Q: The target is a barstar (barnase inhibitor) domain-containing protein from Actinomycetes, possibly just one domain of it: MTGYRIDGEDVGGIADLYEQFNREFMRDEDWEMGASLDALNDVLHRLDTESRDGDQAVVVWHDHARSREVLGFEATQRWLLDKLAQPHAYDEARIMSDLDALRAGTGKTYFDLVLEVFSDHPLIDLQLR

The starting binder is a nanobody: QVQLVESGGGMVQPGGSLRLSCAASGFTFSDSFMSWVRRAPGKGPEWVSTIISNGKIFSYAESVEGRFTISRDNAKNTLYLQMNSLKPEDTALYYCAKGNSWYTIESIDYWGQGTQVTVSS

Here is the predicted structure of the unmutated complex.
Amino acid sequence: MTGYRIDGEDVGGIADLYEQFNREFMRDEDWEMGASLDALNDVLHRLDTESRDGDQAVVVWHDHARSREVLGFEATQRWLLDKLAQPHAYDEARIMSDLDALRAGTGKTYFDLVLEVFSDHPLIDLQLR
Amino acid sequence: QVQLVESGGGMVQPGGSLRLSCAASGFTFSDSFMSWVRRAPGKGPEWVSTIISNGKIFSYAESVEGRFTISRDNAKNTLYLQMNSLKPEDTALYYCAKGNSWYTIESIDYWGQGTQVTVSS
Repeated sequence: MTGYRIDGEDVGGIADLYEQFNREFMRDEDWEMGASLDALNDVLHRLDTESRDGDQAVVVWHDHARSREVLGFEATQRWLLDKLAQPHAYDEARIMSDLDALRAGTGKTYFDLVLEVFSDHPLIDLQLR
Repeated sequence: QVQLVESGGGMVQPGGSLRLSCAASGFTFSDSFMSWVRRAPGKGPEWVSTIISNGKIFSYAESVEGRFTISRDNAKNTLYLQMNSLKPEDTALYYCAKGNSWYTIESIDYWGQGTQVTVSS
């Protein structure tokens, strides 16, 4: 069983979150993951694959309620607006739809999206404290 | 049209147990975060627990942690709350709730009618 720790008190935004992901998940690597959900998914897939023989990797997210607030509506809206400022990199219509849903209260926050990425990896046990 | 129907409430003595169920229809249950929320007499809504769409991640309010267990059966479109070691302060109307985001009362799209839980001597 391998243990990892996310210090929610030290997550002031998306960049801080990925600094912790790199600290915890990339210790044995000579490169860092980019600050994206796709990069997180790829790294978690590797950790999930390396947890052979049914042993779970345990990730404890301390003070997660603070992180939920920090990665909530305001951070998510800014994240989507930053994507719209890069029209060649992203599908504008899809980003606008996500932004409309967020503003209507029917969309997912960045925190929600991070949880969904973790939940797709069955040998990684994310514990919210 | 979204429907959430709670059941399993009743009157129990302190220390007792109840199992609440919520039958869901009118949406893709397996894609939704689901929550239990309660409203005690004279108080506003209080979040109890939330479970992610595939059931792998869940969390509890501090007041119920260690005593309550949230679960879901996506094949039956049903959400559950097992309540053990019940206390008088758990007396409330318990709602099944569908939301698009990890716990906030404001993120809840739909509520059931609720099922009454009464814990008294």

Where do they meet?

A: Mainly along a target helix bearing Phe111, Asp112, Leu115, Glu116 and Ser119, with Leu126 and Leu128 on a strand, Thr106 in a loop and Arg68 on another helix. The nanobody reaches them through its three binding loops, CDR1, CDR2 and CDR3. Numbering runs sequentially along each chain, without an antibody scheme. All structures and outcomes here are computed rather than measured.

Q: The first trial is Ser101→Tyr in CDR3, where the serine hydrogen-bonds to target Asp112. How does it fare against the start?

A: It is predicted to fare worse, and no reliable pose emerges. Tyrosine is probably too long to place its hydroxyl where serine does.

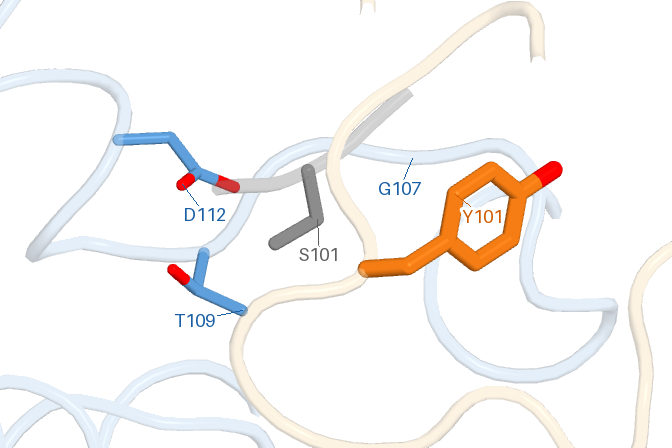
Ser101→Tyr laid onto the earlier pose, with the old side chain gray, the new one orange, and target Gly107, Thr109 and Asp112 blue. These views use one predicted model apiece and draw its polar contacts as dashes; the description keeps to bonds found in a majority of the models.

Q: Binder Lys56 in CDR2 grazes target Ser119 and Pro122, while Ser107 in CDR3 has no steady contact. What does Lys56→Arg + Ser107→Lys do to engagement?

A: The prediction is stronger engagement, making this the running best. Arg56 hydrogen-bonds to the backbone of target Ser119 and rests against Pro122, while Lys107 finds no lasting partner. Arginine's broad hydrogen-bonding tip is a plausible cause, but this trial cannot separate the swaps.

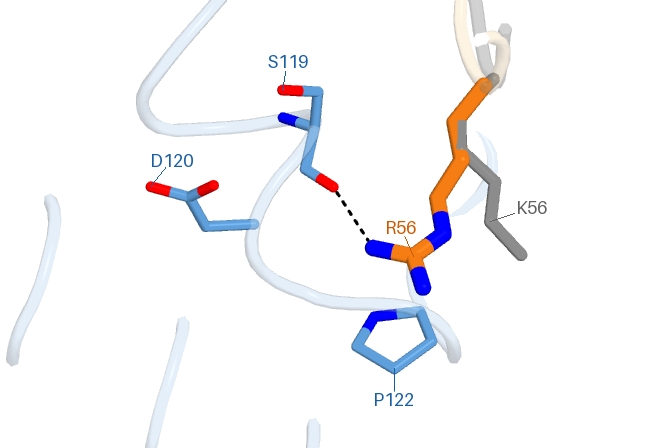
Lys56→Arg beside target Ser119, Asp120 and Pro122.

Q: Phe33 in CDR1 lies against target Asp112 and Glu116. Is binding gained or reduced with Phe33→Arg?

A: Predicted binding is sharply reduced, with no dependable pose. A positive charge looks attractive beside two acids, but the ring's shape may matter more.

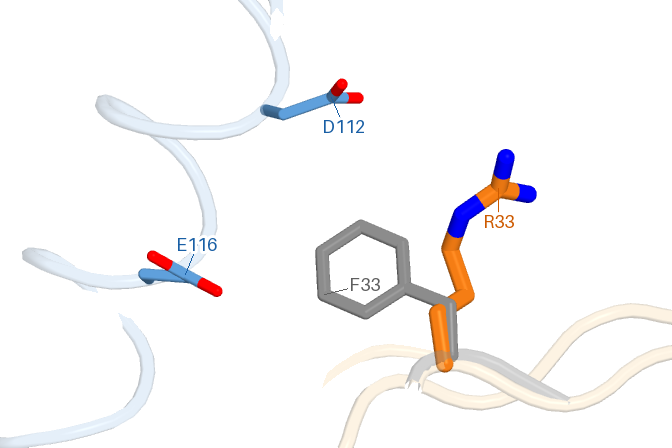
Phe33→Arg overlaid on the earlier pose, with target Asp112 and Glu116.

Q: Ile52 in CDR2 touches target Leu115, Glu116 and Ser119. Would Ile52→Leu hold on more firmly?

A: No, far less firmly in the model, which cannot place the binder with confidence. The two residues are the same size, so the fit against the helix probably depends on isoleucine branching close to the backbone.

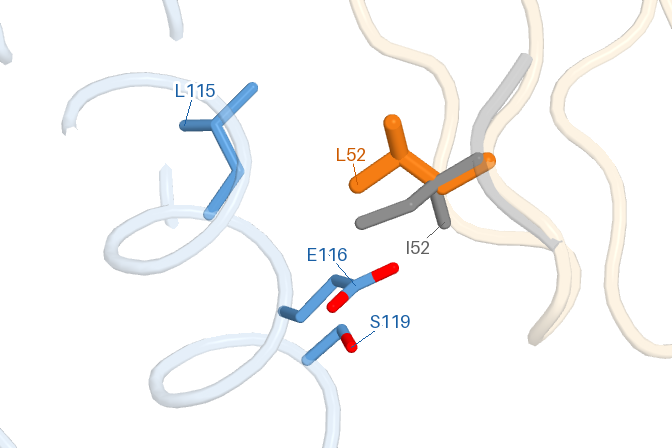
Ile52→Leu overlaid on the earlier pose, with target Leu115, Glu116 and Ser119.

Q: Ile57 in CDR2 nestles among target Leu115, Ser119, Leu126 and Leu128. Is Ile57→Trp likely to hurt?

A: Yes, it is predicted to hurt badly, leaving the pose uncertain. This largely nonpolar patch between helix and strand may lack room for a double ring.

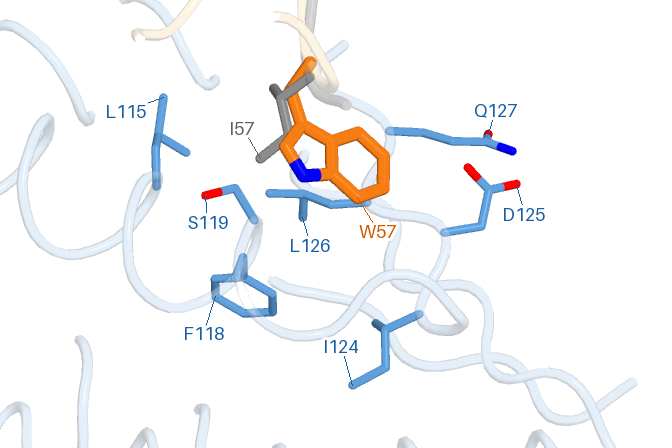
Ile57→Trp with target residues including Leu115, Phe118, Ser119 and Leu126.

Q: Phe33→Leu replaces the ring against target Asp112 and Glu116. Which bin does it go in: stronger binder, weaker binder or no change?

A: A much weaker binder by prediction, without a trustworthy pose. Leucine is hydrophobic too, so the missing ingredient may be the broad, flat face.

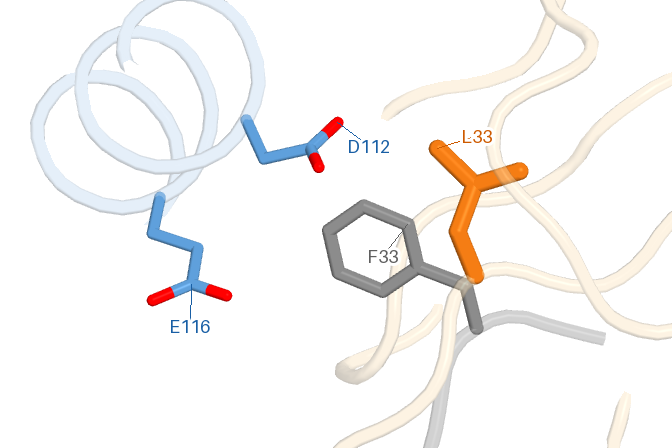
Phe33→Leu beside target Asp112 and Glu116.

Q: Ile52→Asn changes the residue touching target Leu115, Glu116 and Ser119. How does it compare with the running best?

A: It is predicted to fare far worse, and its placement is unresolved. A polar amide presumably supplies neither isoleucine's shape nor its greasy surface against Leu115.

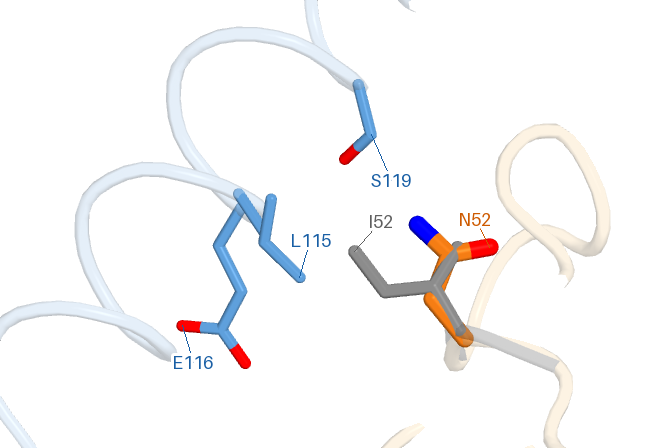
Ile52→Asn laid onto the earlier pose, with target Leu115, Glu116 and Ser119.

Q: Trp102 in CDR3 contacts target Arg68, Phe111, Leu115 and Leu128, and its backbone hydrogen-bonds to Asp112. What follows for engagement from Trp102→Glu?

A: Much weaker engagement is expected, and no clear pose forms. Glutamate could in principle pair with Arg68, but it removes a large nonpolar surface and would probably bury a charge among hydrophobic residues.

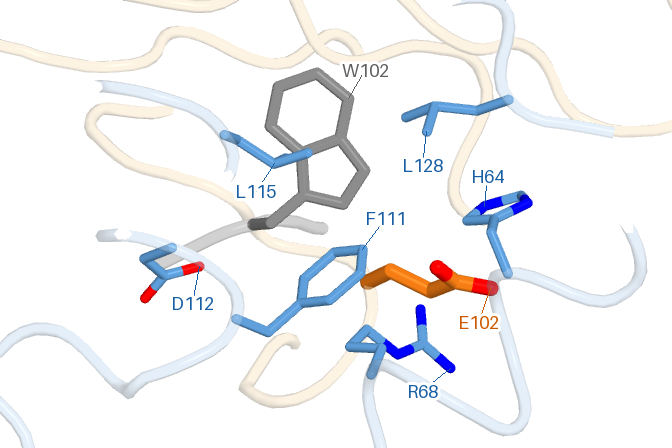
Trp102→Glu laid onto the earlier pose, with target His64, Arg68, Phe111, Asp112, Leu115 and Leu128.

Q: Tyr103 in CDR3 hydrogen-bonds through its backbone to target Arg68. Does Tyr103→Gly gain or reduce binding?

A: Predicted binding is gained, and Gly103 joins the running best. The bond to Arg68 survives, since it needs no side chain. The contacts don't explain the gain, though glycine might let the loop settle more comfortably.

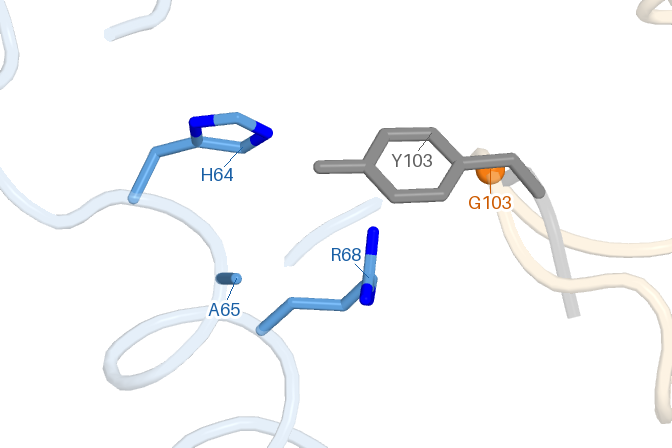
Tyr103→Gly near target His64, Ala65 and Arg68.

Q: Binder Phe33 still meets target Asp112 and Glu116, and Asn100 in CDR3 touches target Thr106. Would Phe33→Trp + Asn100→Val give a firmer hold?

A: No, the computed hold is far looser, with no reliable pose. Tryptophan may crowd the helix, or valine may disturb CDR3. Neither can be blamed alone.

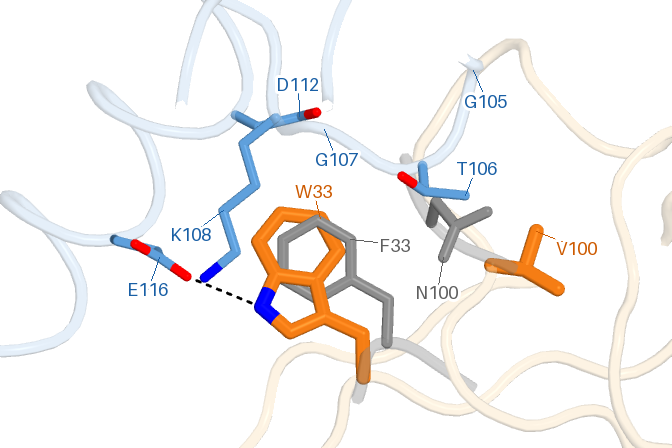
Phe33→Trp + Asn100→Val with target residues including Thr106, Lys108, Asp112 and Glu116.

Q: Is Phe33→Lys, at that same contact with target Asp112 and Glu116, likely to harm the interaction?

A: Yes, harm is predicted. The binder takes a different pose, where Lys33 forms salt bridges with target Asp38 and Asp42. Those charge pairs apparently fail to make up for the original fit.

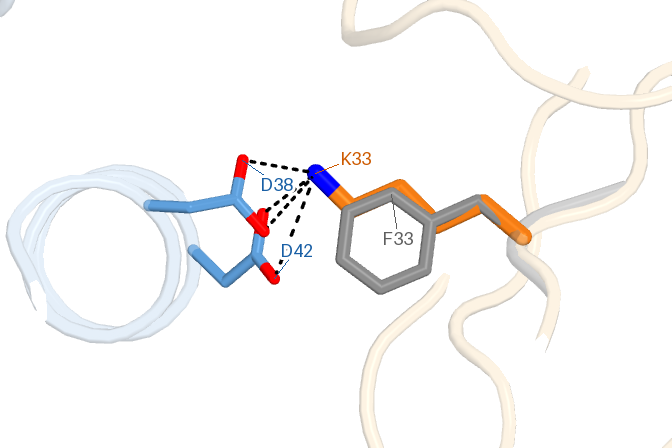
Phe33→Lys with the old binder laid onto the new pose, beside target Asp38 and Asp42.

Q: Ser101→Tyr comes up again on the present running best, where the serine still bonds to target Asp112. Stronger, weaker or unchanged?

A: Far weaker in the prediction, again lacking a settled pose. The swaps carried forward seem to have made no room for a ring here.

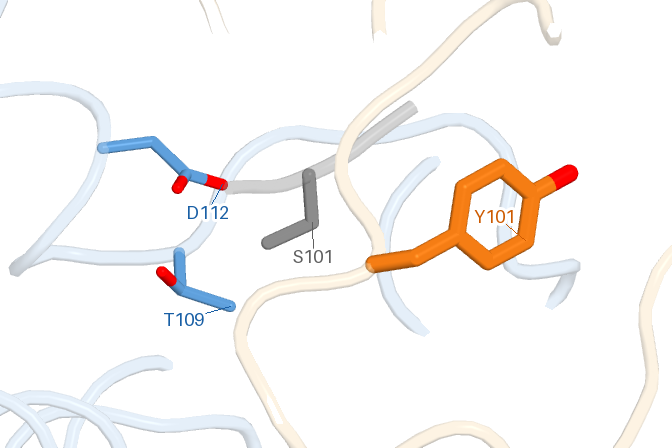
Ser101→Tyr overlaid on the earlier pose, with target Thr109 and Asp112.

Q: Binder Ile57 now touches target Phe118 as well as Leu115, Ser119, Leu126 and Leu128. How does Ile57→Gln fare?

A: Far worse, according to the model, which offers no convincing pose. Taken with the tryptophan result, this suggests the patch needs something both compact and nonpolar.

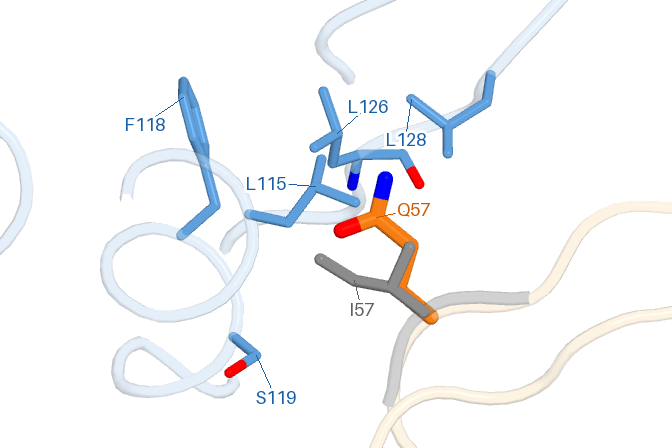
Ile57→Gln overlaid on the earlier pose, with target Leu115, Phe118, Ser119, Leu126 and Leu128.

Q: Phe33→His puts a different ring at the contact with target Asp112 and Glu116. What is the consequence for engagement?

A: Predicted engagement is much weaker, and the placement is uncertain. Histidine is smaller and more polar, so aromatic character alone appears insufficient.

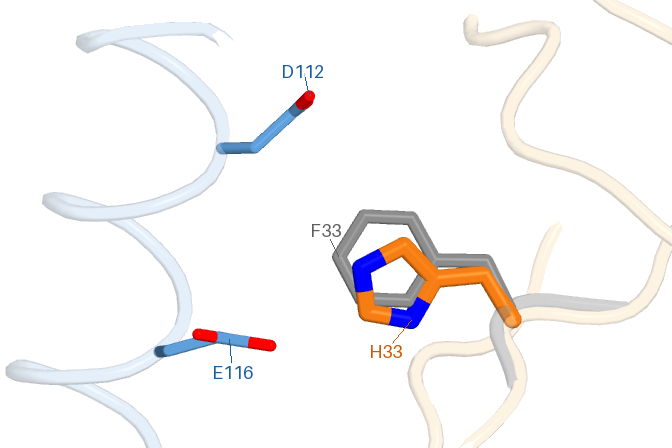
Phe33→His laid onto the earlier pose, with target Asp112 and Glu116.

Q: Binder Trp102 currently rests on target Phe111, Leu115 and Leu128, with its backbone bonded to Asp112. Is binding gained or reduced with Trp102→Phe?

A: Greatly reduced, by prediction. Phe102 keeps both leucines but loses Phe111 and the hydrogen bond. Binder Ile52 also parts from target Leu115 and Glu116, and binder Asn100 from target Thr106. Tryptophan's larger ring may therefore help seat both CDR2 and CDR3.

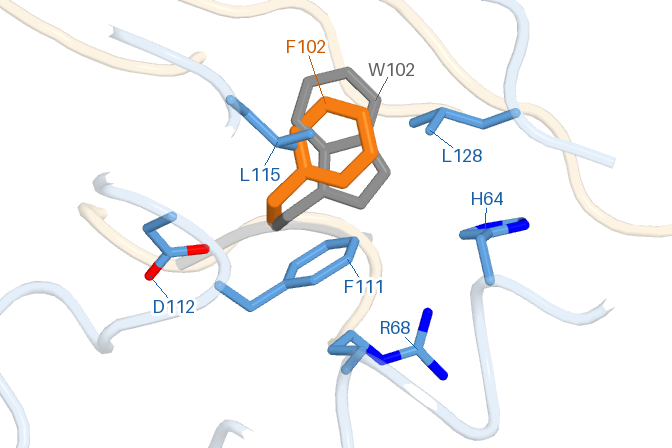
Trp102→Phe among target His64, Arg68, Phe111, Asp112, Leu115 and Leu128.

Q: Ser53 in CDR2 makes no consistent target contact. Would the binder grip more firmly with Ser53→Glu?

A: Yes, more firmly in the model, and Glu53 is carried forward. It forms a salt bridge with target Lys108 and lies against Glu116, despite their shared negative charge. Binder Phe33 loses touch with Glu116, and binder Gly103 loses its bond to target Arg68. The longer side chain's reach to Lys108 plausibly outweighs these costs.

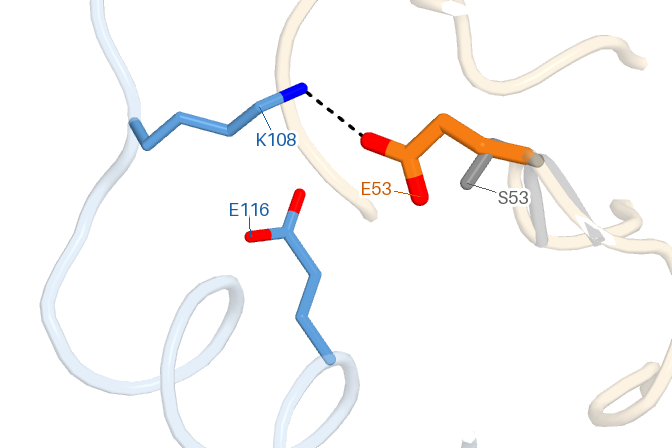
Ser53→Glu with target Lys108 and Glu116.

Q: Lys107→Ser restores the starting residue at a CDR3 position with no steady target contact. Is that likely to hurt?

A: No, it is predicted to help, and this becomes the running best. Ser107 has no lasting contact either, so the cause is unclear. Elsewhere, binder Gly103 regains its bond to target Arg68, while binder Arg56 stops pressing on target Ser119 but keeps its hydrogen bond. The result suggests that Arg56 drove the earlier paired gain.

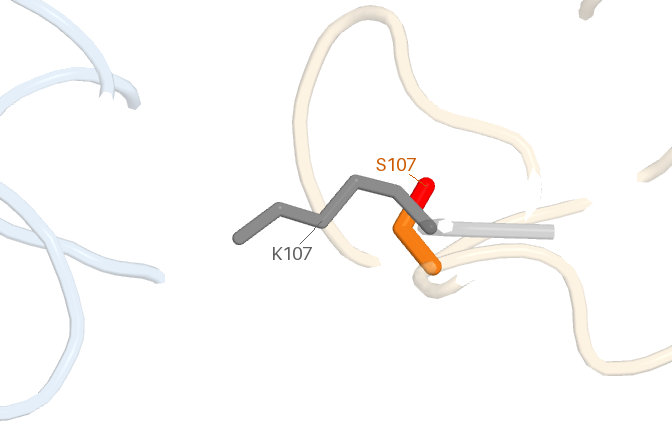
Lys107→Ser, with no target residue close enough to be drawn.

Q: Binder Ser101 bonds to target Asp112, and the backbone of binder Gly103 to target Arg68. Where does Ser101→Arg + Gly103→Gln belong: stronger, weaker or no change?

A: Far weaker, as predicted, despite new contacts. Arg101 hydrogen-bonds to the target backbone at Leu102 and Gly107 and touches Gly105, Thr109 and Asp112. Gln103 bonds to target His64 and leans on Arg68. Binder Phe33 and Asn100 both reach target Lys108, and Asn100 trades its packing against target Thr106 for a bond to that residue's backbone.

However, both original hydrogen bonds at the swapped positions disappear, and binder Ser59 leaves target Leu128. The larger side chains may shift the binder out of a better fit, though their effects cannot be separated.

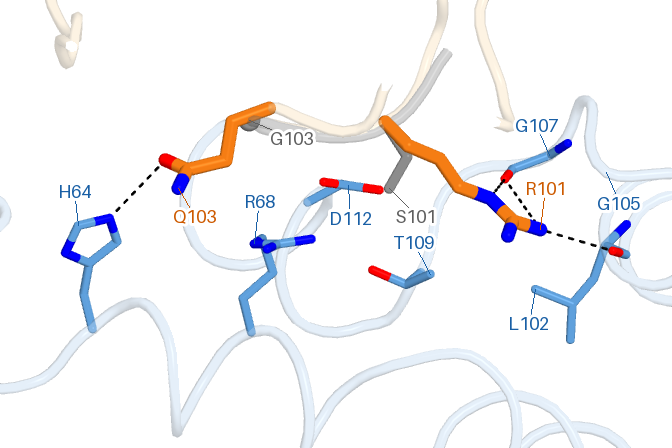
Ser101→Arg + Gly103→Gln with target His64, Arg68, Leu102, Gly105, Gly107, Thr109 and Asp112.

Q: Which design ranks highest overall?

A: The one carrying Ser53→Glu + Lys56→Arg + Tyr103→Gly. It ranks far above the start, and its predicted interface is confident. Its sequence is: QVQLVESGGGMVQPGGSLRLSCAASGFTFSDSFMSWVRRAPGKGPEWVSTIIENGRIFSYAESVEGRFTISRDNAKNTLYLQMNSLKPEDTALYYCAKGNSWGTIESIDYWGQGTQVTVSS

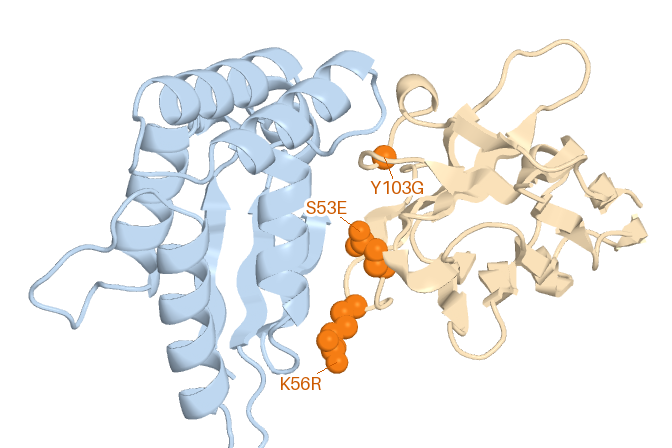
The whole final complex, with the target pale blue, the binder pale orange and the side chains that differ from the start as orange spheres.

Q: What does this target want from a binder?

A: The predictions favor closely fitted nonpolar side chains along the target helix and neighboring strand. Binder Trp102 covers target Phe111, Leu115 and Leu128, binder Ile57 spans helix and strand, and binder Ile52 and Phe33 lie against the helix.

Around that core, they favor polar partners: the binder's small Ser101 for target Asp112, Glu53 for target Lys108, and probably Arg56 for the backbone of target Ser119. Binder Asn54 also bonds to Ser119, though no trial tests it. At binder position 103, glycine suffices, with the backbone meeting target Arg68.

They disfavor bulk at binder position 101, charged or polar replacements in the core, and even mild-looking swaps such as Ile52→Leu, Phe33→Leu and Trp102→Phe. The predicted gains come from changes around the core that leave its residues in place.